A minibinder against GSK3B-interacting protein

A phenylalanine on a helix of GSK3B-interacting protein from Cecidomyiini lay at the heart of the site studied here, with leucines along one side and polar residues on the other. The binder was a helical protein of 70 residues. All structures were modeled, and the effects on binding are estimates that no experiment has tested.

Target sequence, possibly a single domain: MSAIQNPNNGCDAINWPDEANAVINDIKSHVRQLFISTILPPTDLDIYLNCETLESKKCTIRLSNDGFQIVSNSFDKIEDLNGYPYETPYALLNELSPAYINSFGNELTNALFNLQRNEE

Starting binder: SHSPEAQAEIEKIMLEVLALVKEERYDEAIELMAYIIEEFYGMSPRHGEINARVTVKNIAAVVEAQRAAQ

Co-folded model of the target and the binder:
Amino acid sequence: MSAIQNPNNGCDAINWPDEANAVINDIKSHVRQLFISTILPPTDLDIYLNCETLESKKCTIRLSNDGFQIVSNSFDKIEDLNGYPYETPYALLNELSPAYINSFGNELTNALFNLQRNEE
Amino acid sequence: SHSPEAQAEIEKIMLEVLALVKEERYDEAIELMAYIIEEFYGMSPRHGEINARVTVKNIAAVVEAQRAAQ
């Protein structure tokens, strides 16, 4: 039996900047802007993203183990909106941005027909 | 972002959606597309249905354009 290490729950610690960058890469084509706040610093528990939708609506999003929570209707601010966290950025954008729905559908459609062409 | 295994599964099912659309089996295509969206993009059943209807409509428009170009 290998030696029992001192329990270190930190080895499961989430690197929030890495998680935020993965979200940005996933959905940047469906928004006008999405970037990590330089004003609201990350912690061990969360990170803040500034989002401008295709409709030009701005918000600050808190990303944490609770998911994606809109915390203000502007960049770089926390305004105690007490909004319900969304499990994914896709769910958040579905409620916030009608233009996102069309952009997402176009991406899936394009990927499908690119897949069909690349099967040659 | 999806793992290579999840991406392959999405692609396989997307080709099945296309086959259903080509057969004009739109309700089945929408149901299958909603499954992809809910399972792999974490949307609620309500959002899944909305997004699936839009996506299947877009796919059908491409199929019709391809047929008209023949």

The central phenylalanine, target F104, initially met binder I37, Y41, M43 and N51. The binder's first helix lay against target L108, L112 and L115, while its third ran from target N94 and E95 to F113. Each step below made replacements at binder positions and was compared with the baseline, the best design up to that point.

Step 1. Replacing I with E at position 37 and R with Q at position 46 was computed to be unfavorable. In the second helix, I37 had packed against target F104 and L108, which glutamate only grazed. In the third, Q46 lost the salt bridge to target E95. A charge beside nonpolar groups and a missing ion pair were both plausible costs, but their shares could not be separated.

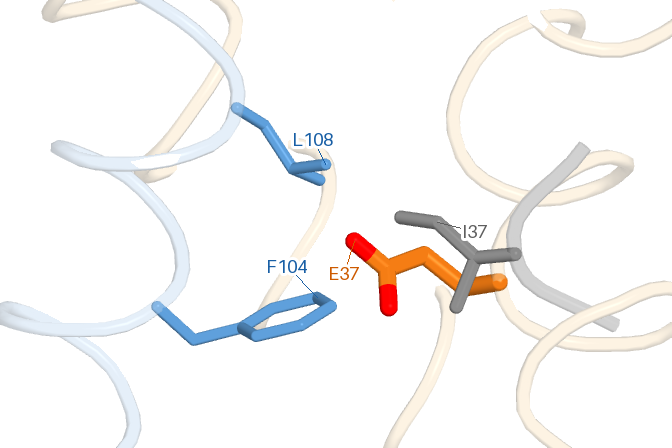
I to E at position 37 near target F104 and L108, with the old side chain gray, the new one orange and target residues blue. The close-ups each come from a single predicted structure, whose polar contacts are dashed; a bond that most other predictions lack is treated as absent in the text.

Step 2. E to Q at position 11, together with I to A at position 59, ranked far lower. The first-helix glutamine kept the contact with target L115. The third-helix alanine reached only target F113, whereas isoleucine had also covered T109 and L112. Lost nonpolar packing was the likelier cause, although neither replacement was tried alone.

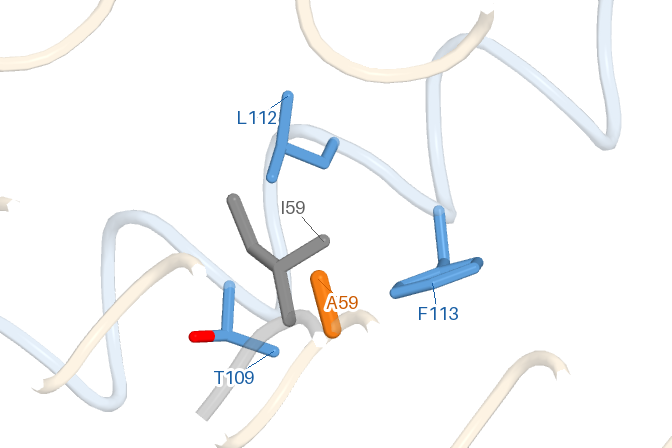
I to A at position 59, with target T109, L112 and F113.

Step 3. L to F at position 18, in the first helix, was predicted to be severely damaging. Both side chains lay against target L112, F113 and Q116, so the contacts did not explain the result. The rigid ring may have fitted poorly in a space suited to leucine.

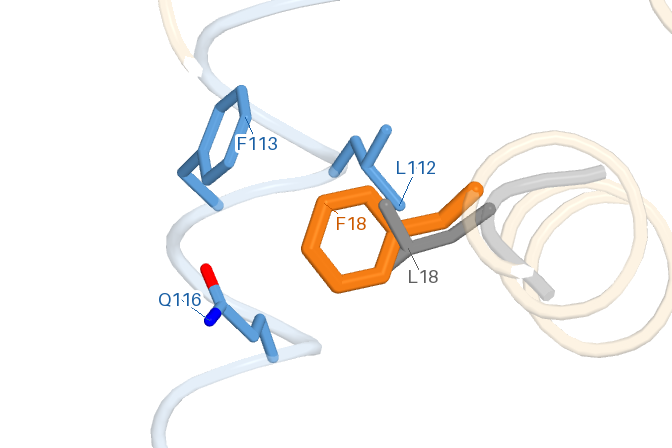
L to F at position 18, beside target L112, F113 and Q116.

Step 4. M to G at position 14 was predicted to be tolerated. Methionine had packed from the first helix onto target L108 and L112, while glycine scarcely reached L112. Elsewhere, binder K22 gained a hydrogen bond to target Q116, and binder S1 lost its backbone bond to target D26. The methionine appeared dispensable, but with no gain the baseline stayed.

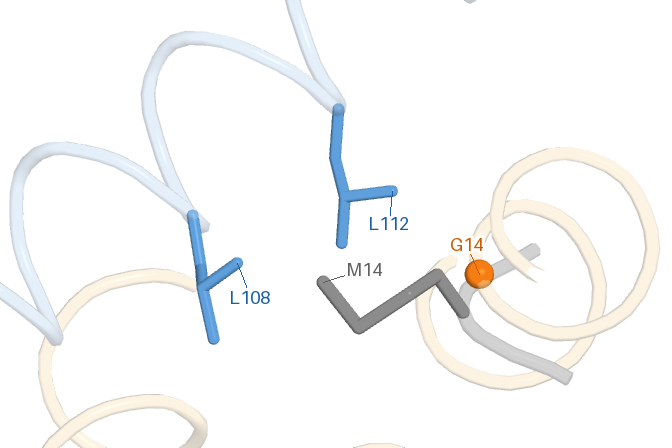
M to G at position 14, near target L108 and L112.

Step 5. With I to A at position 37, the design ranked about level with the baseline and was not kept. Alanine made no lasting target contact, giving up the packing on target F104 and L108. This suggested that the penalty in step 1 came from the added charge, the replacement at position 46, or both, rather than from lost bulk alone.

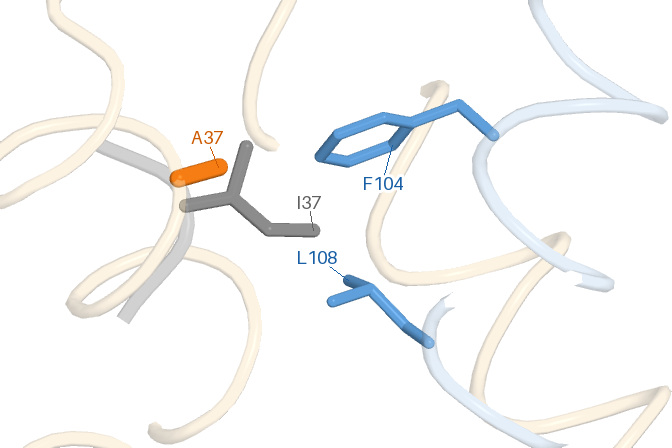
I to A at position 37, with target F104 and L108.

Step 6. K to D at position 22 was computed to be neutral and was set aside. This first-helix lysine had only brushed target Q116, and aspartate had no persistent partner on the target. Reversing the charge probably mattered little because the position lay at the rim of the interface.

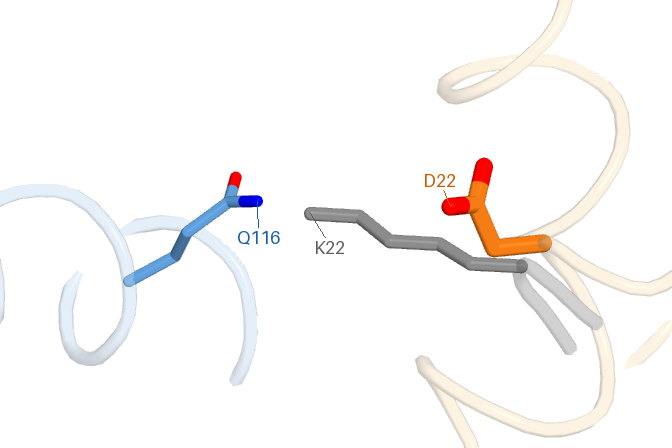
K to D at position 22, near target Q116.

Step 7. V to F at position 63 ranked much lower. Valine, late in the third helix, had made only glancing contact with target F113. The new ring packed against it, but binder T55 lost contact with target G105. The added bulk may have disturbed how the helix sat on the target.

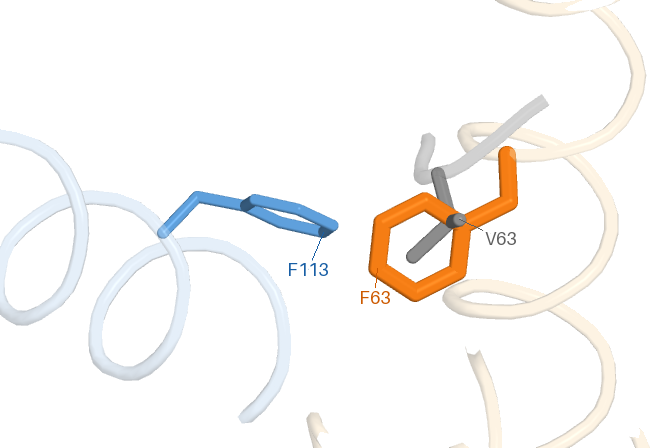
V to F at position 63, beside target F113.

Step 8. The combination of K to H at position 22 and H to S at position 47 was computed to be favorable, and both entered the baseline. H22, like lysine, merely skimmed target Q116. In the third helix, H47 had packed on target N94 and E95 and hydrogen-bonded to E95, whereas serine bonded to N94. A small hydroxyl may have suited this polar patch, though the gain belonged to the pair.

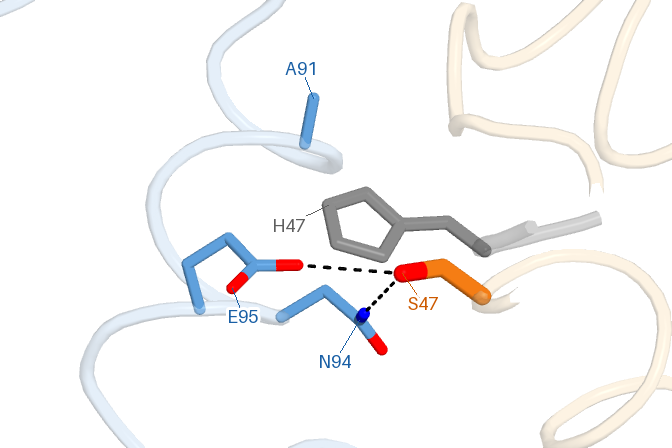
H to S at position 47, with target A91, N94 and E95.

Step 9. M to D at position 33 was predicted to be highly damaging. The second-helix methionine had hardly touched target L108, yet with aspartate the complex could not be modeled in any reliable arrangement. M33 may have supported the binder's own hydrophobic core, where a buried charge would be costly.

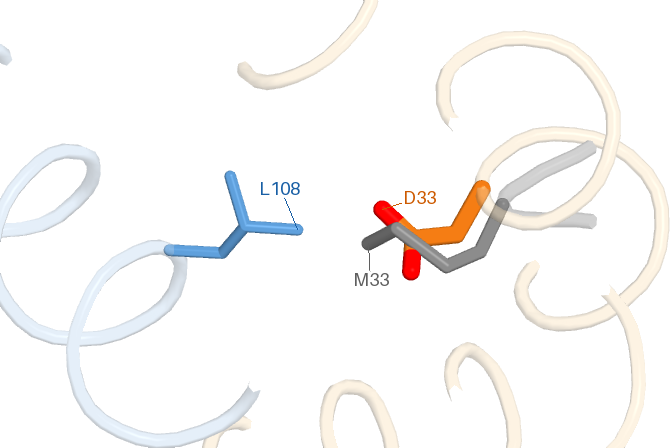
M to D at position 33, near target L108.

Step 10. N to S at position 58 was predicted to be advantageous and was carried forward. From the third helix, asparagine had hydrogen-bonded to target N106 and rested against T109. Serine bonded directly to T109 instead. The shorter side chain may have placed its polar group more comfortably between the closely spaced helices.

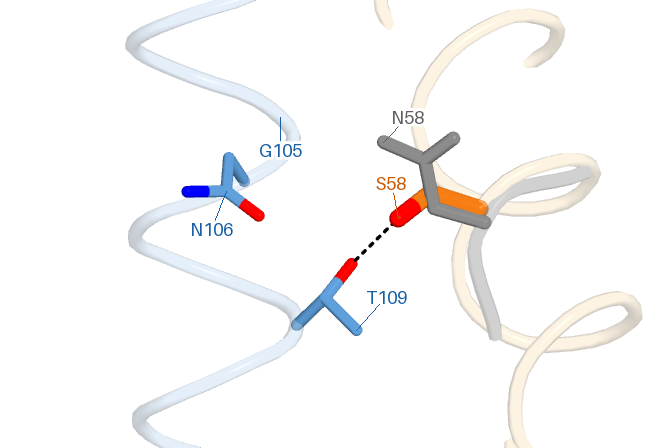
N to S at position 58, with target G105, N106 and T109.

Step 11. M to F at position 14 ranked lower. The ring kept methionine's contact with target L112 but lost L108, against which binder I37 now packed. Since glycine had been tolerated here, the penalty more likely reflected an awkwardly fitting ring than the missing contact.

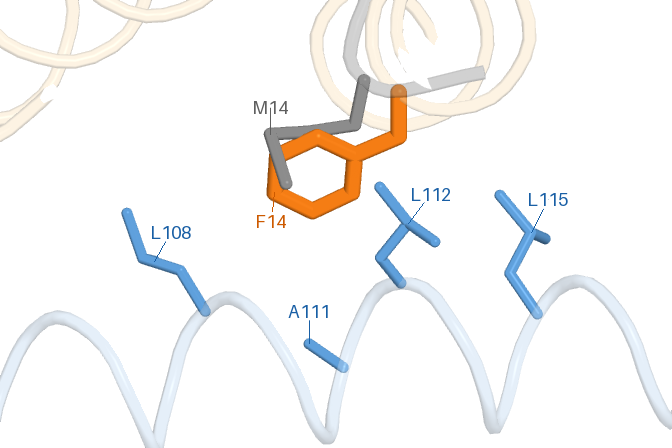
M to F at position 14, among target L108, A111, L112 and L115.

Step 12. N to V at position 51, in the third helix, was computed to be strongly unfavorable. Asparagine had hydrogen-bonded to target N94 while packing on F104. Valine packed on target I101 and F104 but could not form that bond, and binder I37 lost contact with F104. The amide apparently supplied something that nonpolar packing could not replace.

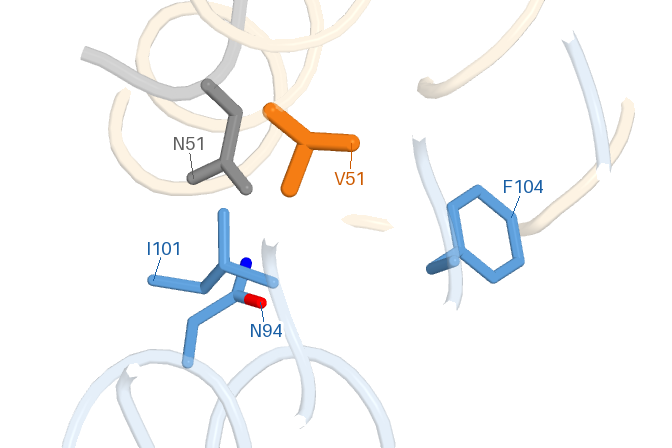
N to V at position 51, with target N94, I101 and F104.

Step 13. S to Q at position 47 ranked higher, giving a new baseline. In the preceding baseline, serine had hydrogen-bonded to target N94 and E95. Glutamine kept a bond to E95, packed along N94 and reached the backbone of target A91 with another hydrogen bond. Its length and amide group probably suited the patch, even though binder Y41 lost contact with target L108 and binder N51 with target F104.

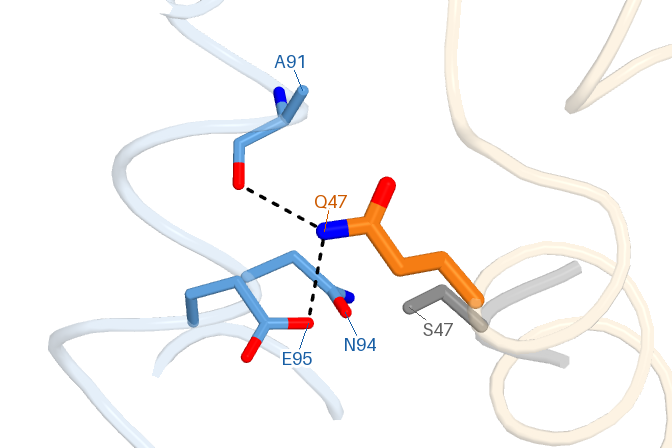
S to Q at position 47, beside target A91, N94 and E95.

Step 14. H to R at position 22 was predicted to be tolerated, and histidine stayed. H22 had no stable target contact in this baseline, and arginine only grazed target F113 and Q116. As in step 6, this peripheral position seemed indifferent to charge.

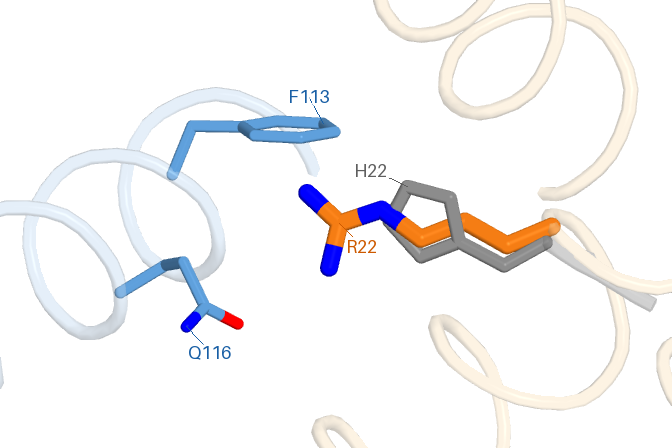
H to R at position 22, near target F113 and Q116.

Step 15. A large drop in rank followed T to Y at position 55. This third-helix threonine had packed on target G105 and L108. Tyrosine added packing on target I101 and F104 and a hydrogen bond to the I101 backbone. However, binder I37 and M43 lost F104, and binder V54 lost I101. Opposite a glycine, where helices can approach closely, the ring probably displaced its neighbors.

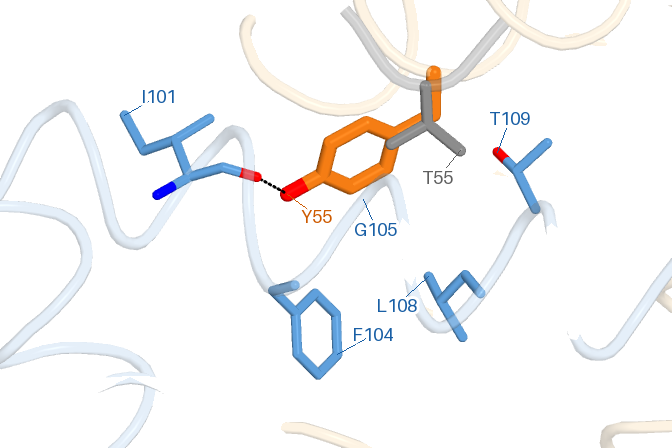
T to Y at position 55, among target I101, F104, G105, L108 and T109.

Step 16. Q to S at position 47, combined with S to I at position 58, was computed to be very unfavorable. S47 bonded to target N94 and E95 but no longer reached A91. I58 exchanged the hydrogen bond to target T109 for packing on G105, N106 and T109. Undoing step 13 presumably explained part of the loss, and the branched isoleucine may have added to it.

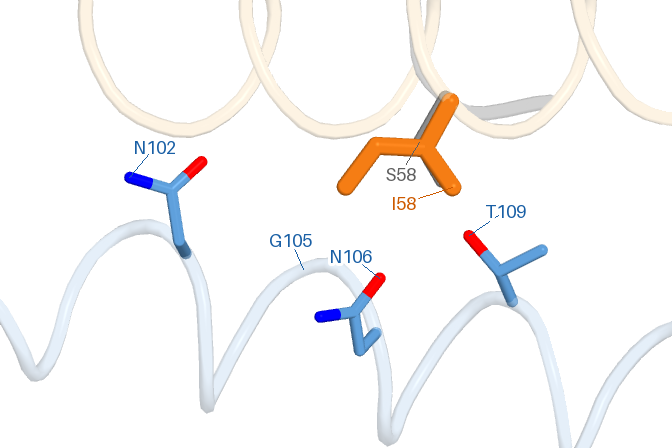
S to I at position 58, with target N102, G105, N106 and T109.

Step 17. S to F at position 58 ranked about the same as the baseline, which retained serine. The ring gave up the hydrogen bond to target T109 and spread across N102, G105, N106 and T109. Broader packing may have offset the lost bond, so neither bulk nor nonpolar character at this position was enough to explain step 16.

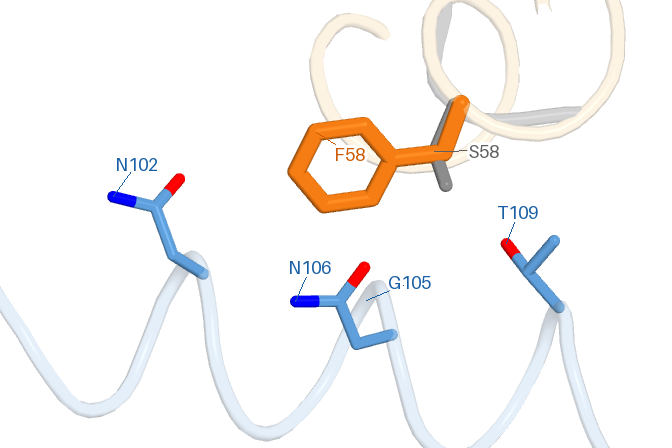
S to F at position 58, against target N102, G105, N106 and T109.

Step 18. Q to S at position 47 with T to V at position 55 was predicted to be severely damaging. Serine bonded only to target N94, losing glutamine's links to A91 and E95. Valine kept the contact with target L108 but not G105. Because valine resembles threonine in shape, the hydroxyl may have mattered, although the replacement at position 47 confounded the comparison.

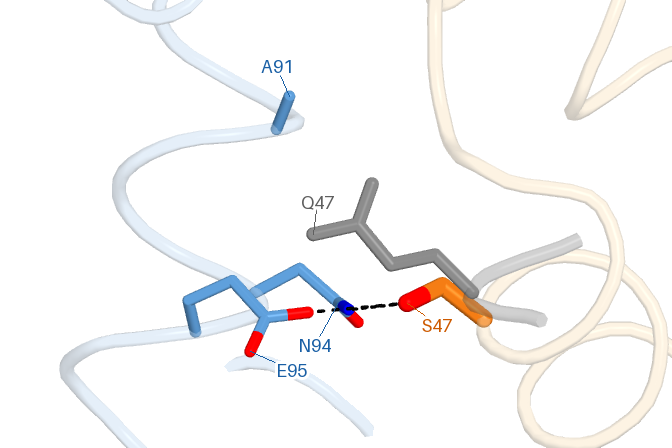
Q to S at position 47, near target A91, N94 and E95.

The best design was the baseline from step 13, carrying K to H at position 22, H to Q at position 47 and N to S at position 58. It ranked far higher than the starting binder, and its interface was predicted with confidence.

Final binder: SHSPEAQAEIEKIMLEVLALVHEERYDEAIELMAYIIEEFYGMSPRQGEINARVTVKSIAAVVEAQRAAQ

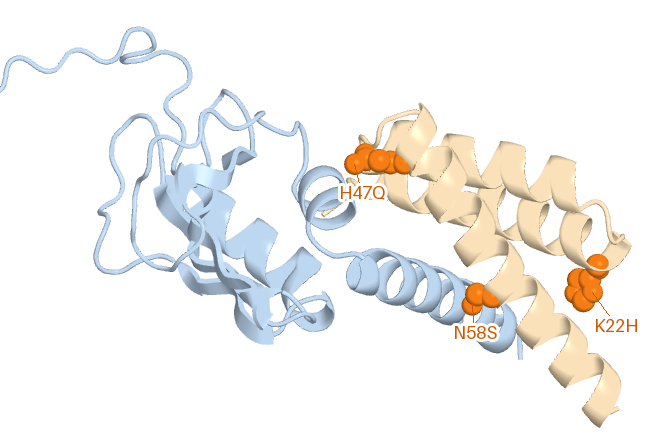
The final complex, with the target pale blue, the binder pale orange and side chains that differ from the start shown as orange spheres.

For this target, the predictions favored a binder with polar groups facing the polar patch and moderately sized side chains along the hydrophobic stretch. Glutamine was preferred at position 47, reaching target A91, N94 and E95, and asparagine at position 51, bonding to N94. Serine at position 58 suited target T109, although phenylalanine did about as well. Leucine at position 18 fitted target L112 and F113, and threonine at position 55 fitted G105 and L108. Binder I59, on the hydrophobic stretch, and R46, paired with target E95, also appeared worth keeping, though each was changed only alongside another residue. Binder Y41 and M43 covered target Y90 and F104 but were never varied.

Position 22 was permissive, and positions 14 and 37 each accepted a smaller residue. The predictions argued against the aromatic replacements at positions 14, 18, 55 and 63, aspartate at position 33 and valine at position 51. Added contact was no guarantee of stronger predicted binding, particularly when neighboring residues lost theirs.